The target was the flagellar protein FliT from Halieaceae, or possibly one domain of it. The site lay across several of its helices, a hydrophobic surface interspersed with acidic residues and arginines.

Target sequence: MEKPPGSPGAPPGQRETAPATAEDVLAVYESLLVSTRTMLSRAKQGDWDALMERESRYVIDVEELVRLERNVVFDEQQRNRKADLLELILDNDIKIRNHLLARRDELGAMIGVNRRKSSLNRTYGPADAPAAPADGSADDS

Starting minibinder, 63 residues with two helices: MSASEVRRPLERALARRAIVRQFAGTVSPDEYARVEIAQLDALLEALGFVMTNGLGYPRRRRR

Folding the sequences together gives this model.
């Protein structure tokens, strides 16, 4: 009837969904490049919550892209375009990583400073204000 | 490591940070910093997965 179209006696080559083309996959790579630009902007602003929400979607999209392109044939120009897009995406990912590492190191240094201040002030006992700056160095780890 | 194995820790870290922010007057500065470090570690792990397991294979061929 209407559901089982198409395999037994019908010519093959069309299924329930059309297969992705190389141009479809390249368009996804271009979309990922835009996503990494947005993520890099969030990292530069220190908006880690927004970055995390975006990175969750990015991980899903990359996994789907890898699956999508498994059955796709690229010609030489398309492979070169893909390689160019991957380089740009990876450059942005590296910059995002560097921002994350810098902030992580800063927080680690802040924890070390707070512990040393508490140890030095044992005779006073009053709660000191937690004045450790968030922008400190990564000297604790 | 699959994408879901990376995504789930990201989502947990985001939820935990939202909870700690709700109780900002009751947690120590060290607890705030440790929660943020966990968030950053989750982001770093997810990014490393994408760079090596998602987009890195097959790598641009050697030049």
């Amino acid at each position: 009837m209407e559901k089982p179209p198409g395999s037994p006696g019908a010519p093959p080559g069309q299924r329930e969904t059309a297969p992705a083309t190389a141009e479809d996959v390249l368009a996804v790579y271009e979309s990922l490049l835009v996503s990494t630009r947005t993520m890099l902007s969030r990292a530069k602003q220190g908006d880690w919550d927004a970055l995390m929400e975006r990175e969750s979607r990015y991980v899903i999209d990359v996994e789907e892209l890898v699956r999508l392109e498994r059955n796709v044939v690229f010609d030489e120009q398309q492979r070169n375009r893909k390689a160019d897009l991957l380089e740009l995406i990876l450059d942005n990912d590296i910059k995002i990583r560097n921002h994350l590492l810098a902030r992580r190191d800063e927080l680690g240094a802040m924890i070390g400073v707070n512990r040393r201040k508490s140890s030095l002030n044992r005779t006073y006992g009053p709660a000191d204000a937690p004045a450790a700056p968030a922008d400190g160095s990564a000297d604790d780890s | 490591m699959s994408a879901s194995e990376v995504r789930r820790p990201l989502e947990r870290a985001l939820a935990r940070r939202a909870i700690v922010r709700q109780f900002a007057g009751t947690v120590s500065p060290d607890e705030y910093a440790r929660v943020e470090i966990a968030q950053l570690d989750a982001l770093l792990e997810a990014l490393g997965f994408v760079m090596t397991n998602g987009l890195g294979y097959p790598r641009r061929r050697r030049r």

Every structure and outcome here was computed by a prediction model, and nothing was measured at the bench. All substitutions were in the binder, each mutant being built on the current lead.

## Mutant 1: L14R, I37D, L47M

In the starting binder, L14 touched target D49 and M52, I37 touched R104 and L107, and L47 lay against D93, I96 and R97. Given these substitutions, the mutant was expected to fall far short of the start in binding. It could not be placed reliably, so contacts offered no explanation, though putting charges at two hydrophobic contact positions was a plausible cause.

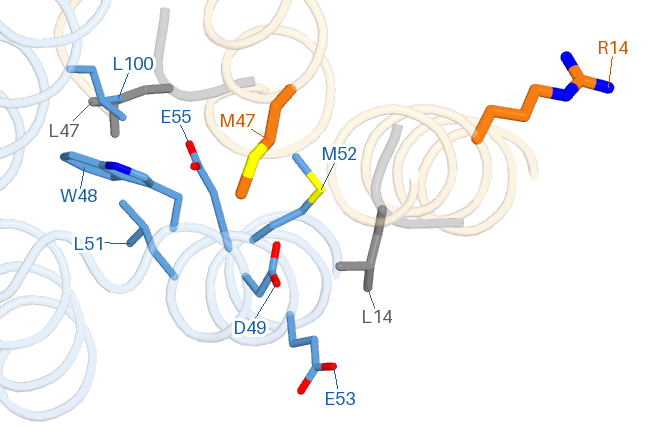
L47M and L14R on the earlier pose, with old side chains gray, new ones orange, and target residues including D49, M52 and E55 blue. Here and below, any dashes link polar atoms that lie close in one sampled model; only those that persist from model to model count as bonds in the text.

## Mutant 2: A33R, L47V, L55F

On the binder's second helix, A33 touched target I111, L47 touched D93, I96 and R97, and L55 touched V62 and L86. This variant was a keeper, predicted to bind better, and became the current lead.

R33 stretched across target L107, M110 and I111, while F55 added I89 and L90. V47 traded its packing for a backbone hydrogen bond with target E55. Wider hydrophobic coverage at both ends of the helix probably helped, but no substitution was tested alone.

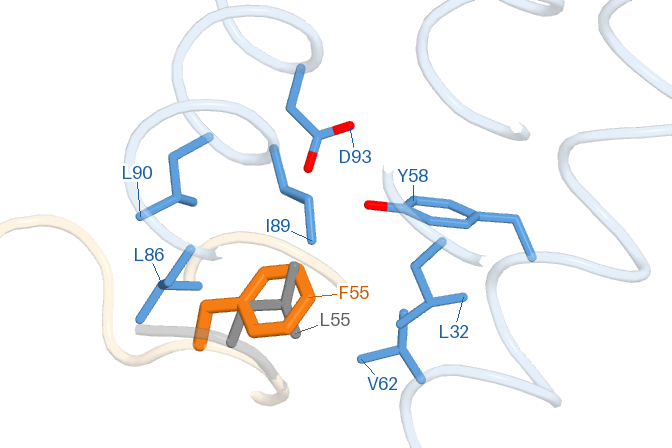
L55F with target V62, L86, I89 and L90.

## Mutant 3: L10F, R17K, V47H

Binder L10 rested on target M52, E55 and S56, R17 paired with D49, and V47 had its backbone bond to E55. The way I read the prediction, this was a loss for binding.

F10 kept only target S56, K17 preserved the salt bridge, and H47 contacted E55, Y58, D93 and I96. I suspected the lost M52 contact or the cost of partly burying a polar ring.

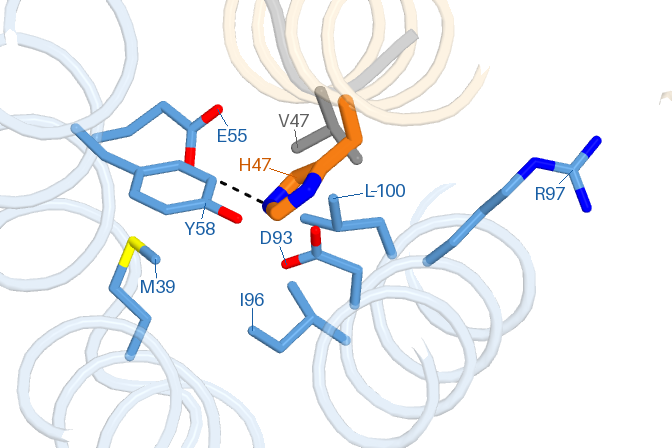
V47H among target E55, Y58, D93 and I96.

## Mutant 4: R7L, V27A, R63Q

R7, on the first helix, touched target S56 and I60, while loop residues V27 and R63 had no regular partners. With these changes, the mutant was expected to roughly equal the current lead in binding, and it was not kept.

L7 added target V59, and binder R34 lost target I111. Leucine apparently could stand in for arginine's hydrocarbon stem.

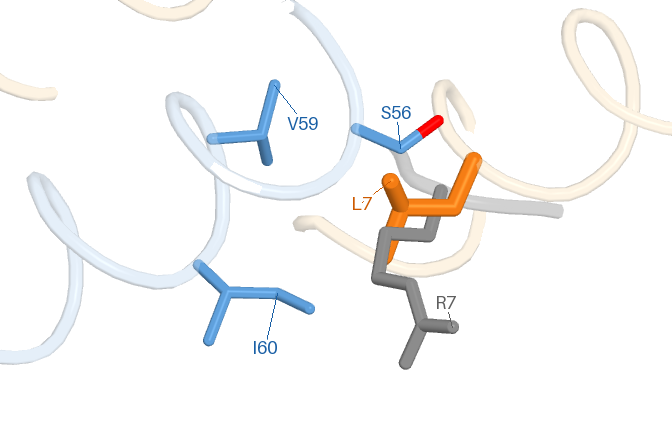
R7L beside target S56, V59 and I60.

## Mutant 5: P9I, R33L, F49W

Binder P9 had no lasting contact, R33 covered target L107, M110 and I111, and F49 touched V59. This variant was one to drop, with far worse predicted binding.

The binder sat differently, with L33 on target W48 and L107 and neither I9 nor W49 engaged. Leucine's shorter reach or tryptophan's bulk may have disturbed the fit, and removing proline could have altered the first helix.

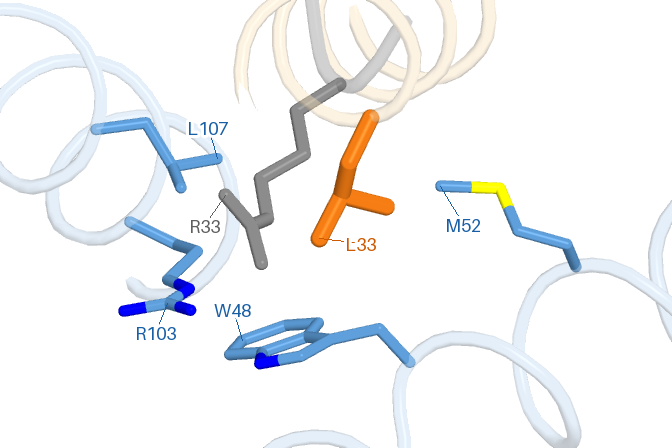
R33L near target W48 and L107, with the old binder laid onto the new pose.

## Mutant 6: V20A, R62L

Neither V20 in the first helix nor R62 in the tail consistently touched the target. As I saw it, the pair was a modelled gain for binding, and it became the current lead.

A20 stayed out of contact, but L62 settled against target R97, which also gained a backbone hydrogen bond with binder R63. Removing a positive charge may have let the tail approach that arginine, although V20A could have contributed.

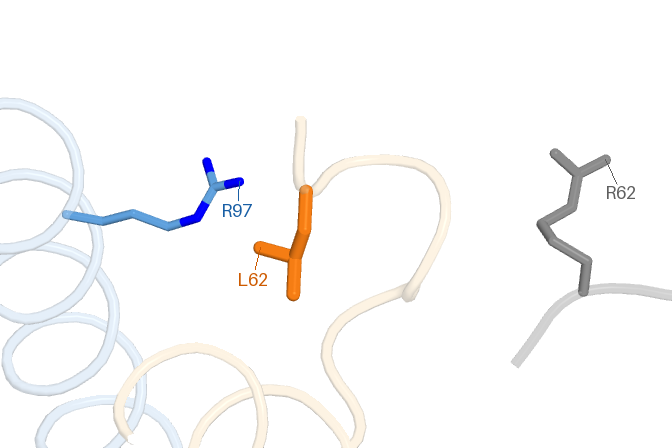
R62L by target R97, with the old binder overlaid on the new pose.

## Mutant 7: L14Q, G48N

Binder L14 leaned on target D49 and M52, and G48 had no stable contact. Given both substitutions, the mutant was expected to bind less well than the current lead.

Q14 kept target M52 and hydrogen-bonded to E53, while N48 bonded to R97. However, binder M51 and Y57 lost target L90, and Y57 also lost I94. The new hydrogen bonds probably did not repay that hydrophobic packing.

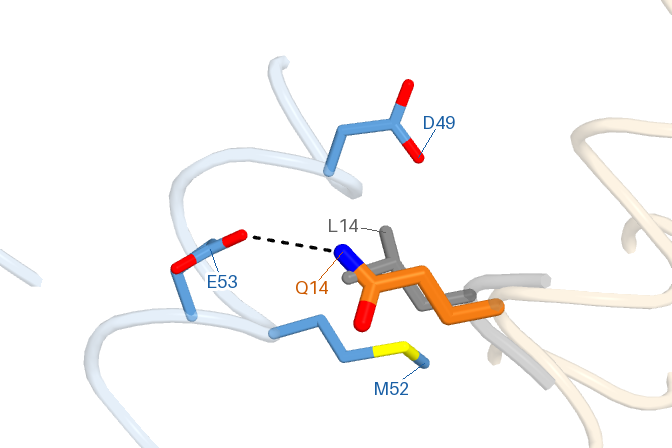
L14Q with target D49, M52 and E53.

## Mutant 8: D30N, R61L

Binder D30 touched target I111 and hydrogen-bonded to the G112 backbone, while R61 had no regular partner. This one was a drop, computed to bind worse.

N30 kept target I111 and bonded to N114 instead, and L61 only grazed L90. Binder R63 lost its bond to target R97, so a displaced tail was one possible reason.

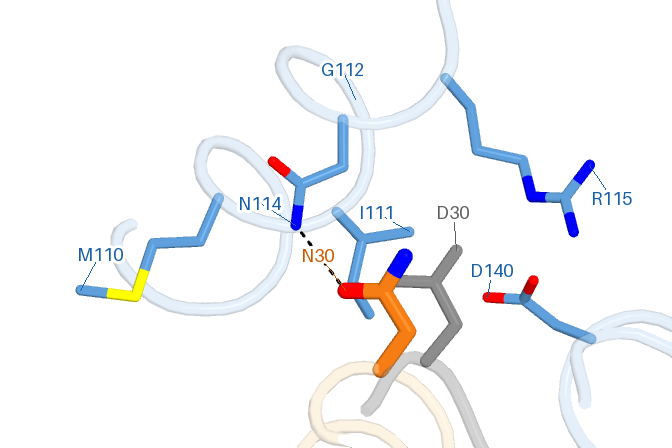
D30N near target I111, G112 and N114.

## Mutant 9: A46V, L62N, R63E

Binder A46 touched target E55, while L62 and R63 both held R97. My reading was a predicted loss for binding.

V46 added target V59, but N62 and E63 both let go, and binder V47 lost its backbone bond to target E55. Releasing the tail seemed a likely cost, though crowding at position 46 remained possible.

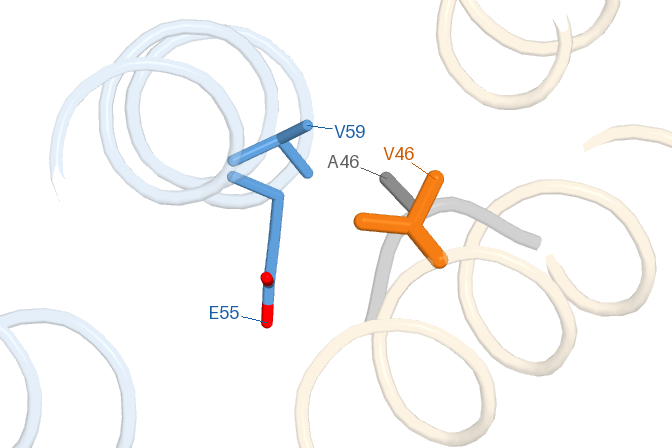
A46V beside target E55 and V59.

## Mutant 10: R7L, L14Q, D30N

Binder R7 lay on target S56, V59 and I60, L14 on D49 and M52, and D30 by I111 and G112. Given this combination, the mutant was expected to surpass the current lead in binding, and it took over.

L7 kept the same partners, Q14 retained target M52, and N30 hydrogen-bonded to N114. Binder E36 also gained target W48, and L40 gained L100. Each substitution had appeared earlier in a neutral or losing mutant, so those results may have reflected the accompanying changes, or these three may have worked only together.

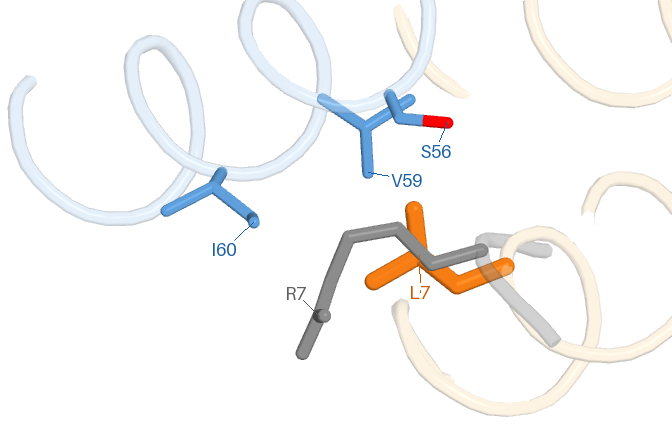
R7L against target S56, V59 and I60.

## Mutant 11: S28T, R59P

Neither of these binder loop residues had a persistent target contact. The variant was a drop, with weaker predicted binding.

T28 and P59 made no lasting contacts either, but binder L62 came off target R97. Proline restricts the backbone and may have steered the tail away.

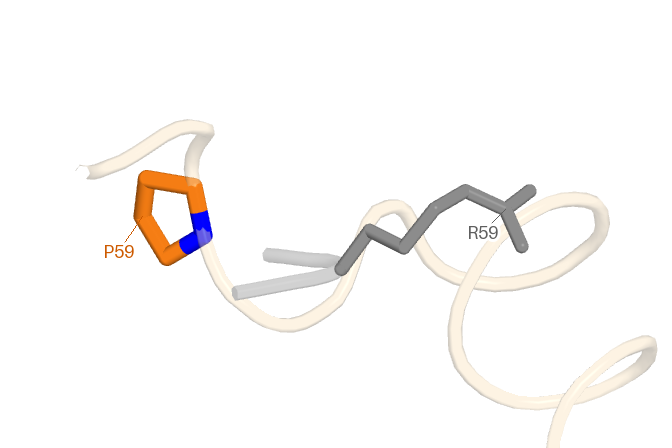
R59P, with the old binder laid onto the new pose and no target residue near enough to draw.

## Mutant 12: R17E, Y57Q

Binder R17 formed a salt bridge with target D49, and Y57 covered L90 and I94. To my eye, this was a large loss for modelled binding.

E17 put a negative charge beside target D49, Q57 disengaged, and binder M51 lost target L90. Charge repulsion and lost aromatic packing were both credible causes that this mutant could not separate.

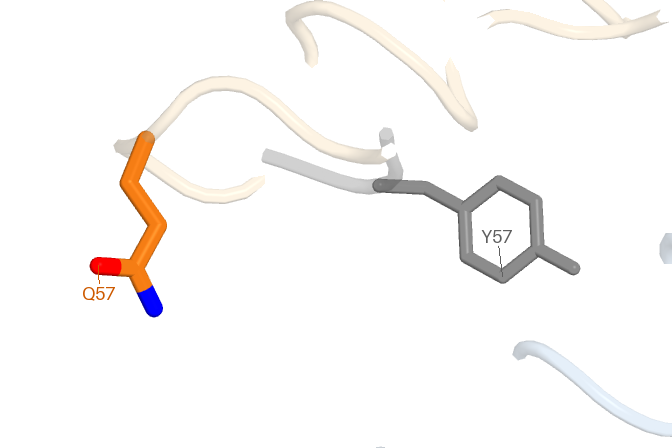
Y57Q, with the old binder overlaid on the new pose and no target residue within drawing range.

## Mutant 13: F23N, R34E, V50T

Binder F23 had no regular partner, R34 brushed target I111, and V50 sat on Y58, V59 and V62. With these substitutions, binding was expected to about match the current lead, which stayed in place.

N23 remained unengaged, E34 rested on target I111, and T50 kept valine's partners. Threonine's similar branched shape probably preserved the fit.

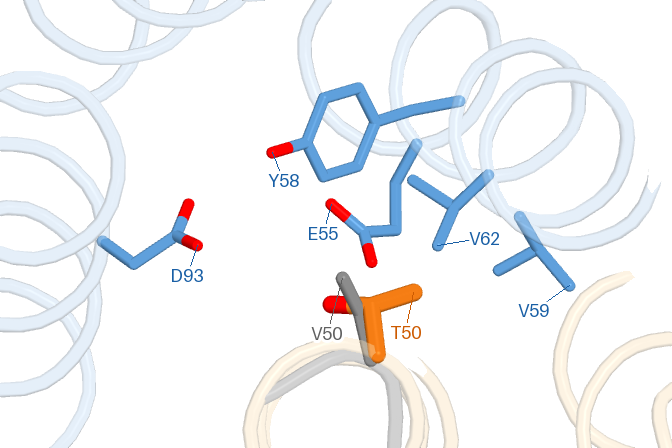
V50T among target Y58, V59 and V62.

## Mutant 14: G48N, M51L, Y57V

Binder G48 lacked a stable contact, while M51 and Y57 shared target L90 and I94, with M51 also touching D93. This variant was a clear drop, predicted to bind far worse.

N48 hydrogen-bonded to target R97, but L51 exchanged L90 for R97, and V57 scarcely reached L90. Binder V50 also lost target V59 and V62. As in mutant 7, uncovering L90 looked costly, though both mutants carried G48N, which could itself have been responsible.

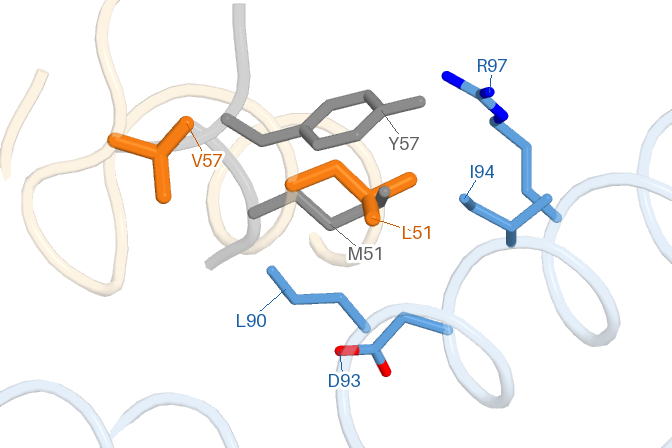
M51L and Y57V with target L90, D93, I94 and R97.

## Mutant 15: R34H, E36Y, R63T

Binder E36 hydrogen-bonded to target W48, paired with R103 and touched L107. R34 skimmed target I111, and R63 had its backbone bond to R97. I read this as a large predicted loss for binding.

No trustworthy bound arrangement emerged, so there were no contacts to inspect. My guess was E36Y, since a bulky neutral ring cannot replace a salt bridge.

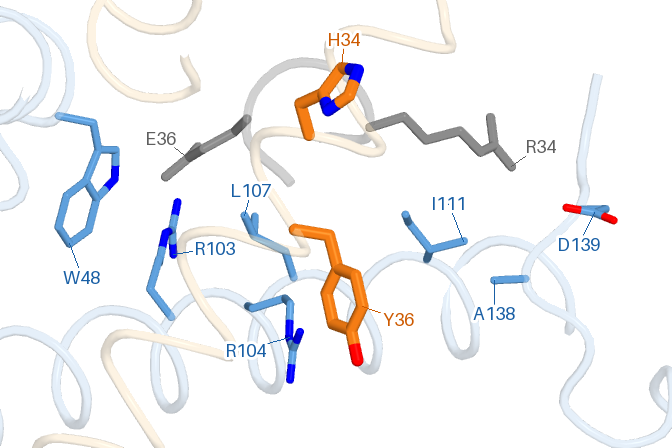
E36Y and R34H on the earlier pose, near target W48, R103, L107 and I111.

## Mutant 16: L10Q, N30S, A46Q

Binder L10 touched target M52, N30 engaged I111 and N114, and A46 touched E55. Given these changes, the mutant was expected to fall far below the current lead in binding.

Q10 lost contact, S30 hardly reached its partners, and Q46 stayed on target E55. Binder V6 and L7 both lost target V59, suggesting that the first helix had loosened.

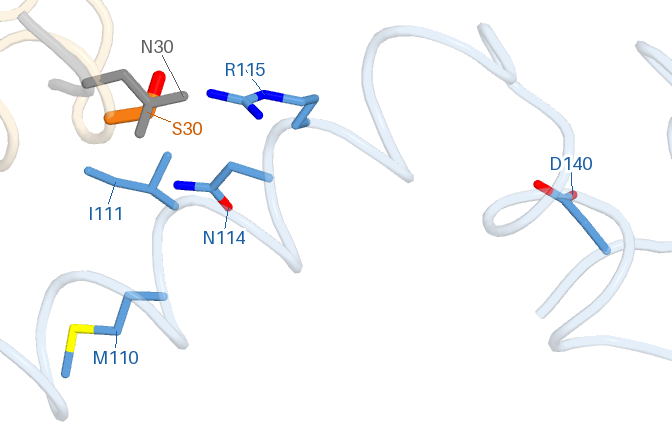
N30S beside target I111 and N114.

## What the predictions favored

The best design was mutant 10, predicted to bind far better than the start. It carried R7L, L14Q, V20A, D30N, A33R, L47V, L55F and R62L.

Final sequence: MSASEVLRPLERAQARRAIARQFAGTVSPNEYRRVEIAQLDALLEAVGFVMTNGFGYPRRRLR

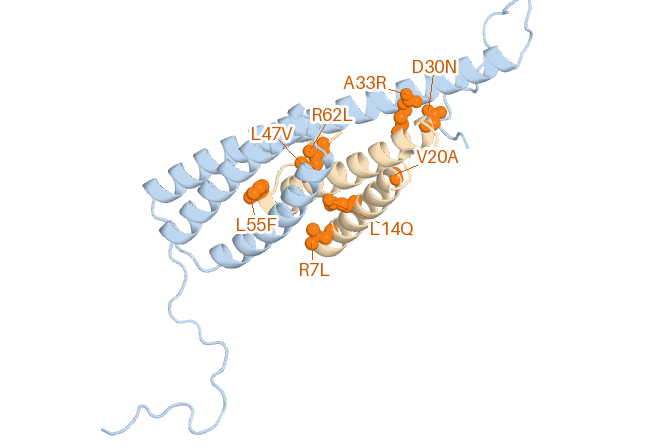
The final complex, with the target pale blue, the binder pale orange and side chains changed from the start as orange spheres.

The predictions favored a hydrophobic face on the binder's second helix, centred on L40, L43 and L44, which were never varied. At one end, large side chains at M51, F55 and Y57 covered the patch around target L90. At the other, long R33 lay across target L107, M110 and I111. On the first helix, L7 and L10 covered target V59 and M52, while tail residue L62 rested on target R97.

They also favored complementary charges: binder R17 and R21 opposite target D49, E36 opposite R103, and D41 opposite R104. Threonine appeared tolerable at binder position 50. Judging from combined substitutions, the binder changes to avoid were acids at 17 or 37, tyrosine at 36, asparagine at 48, replacing L10, shrinking Y57, and tail changes that released target R97.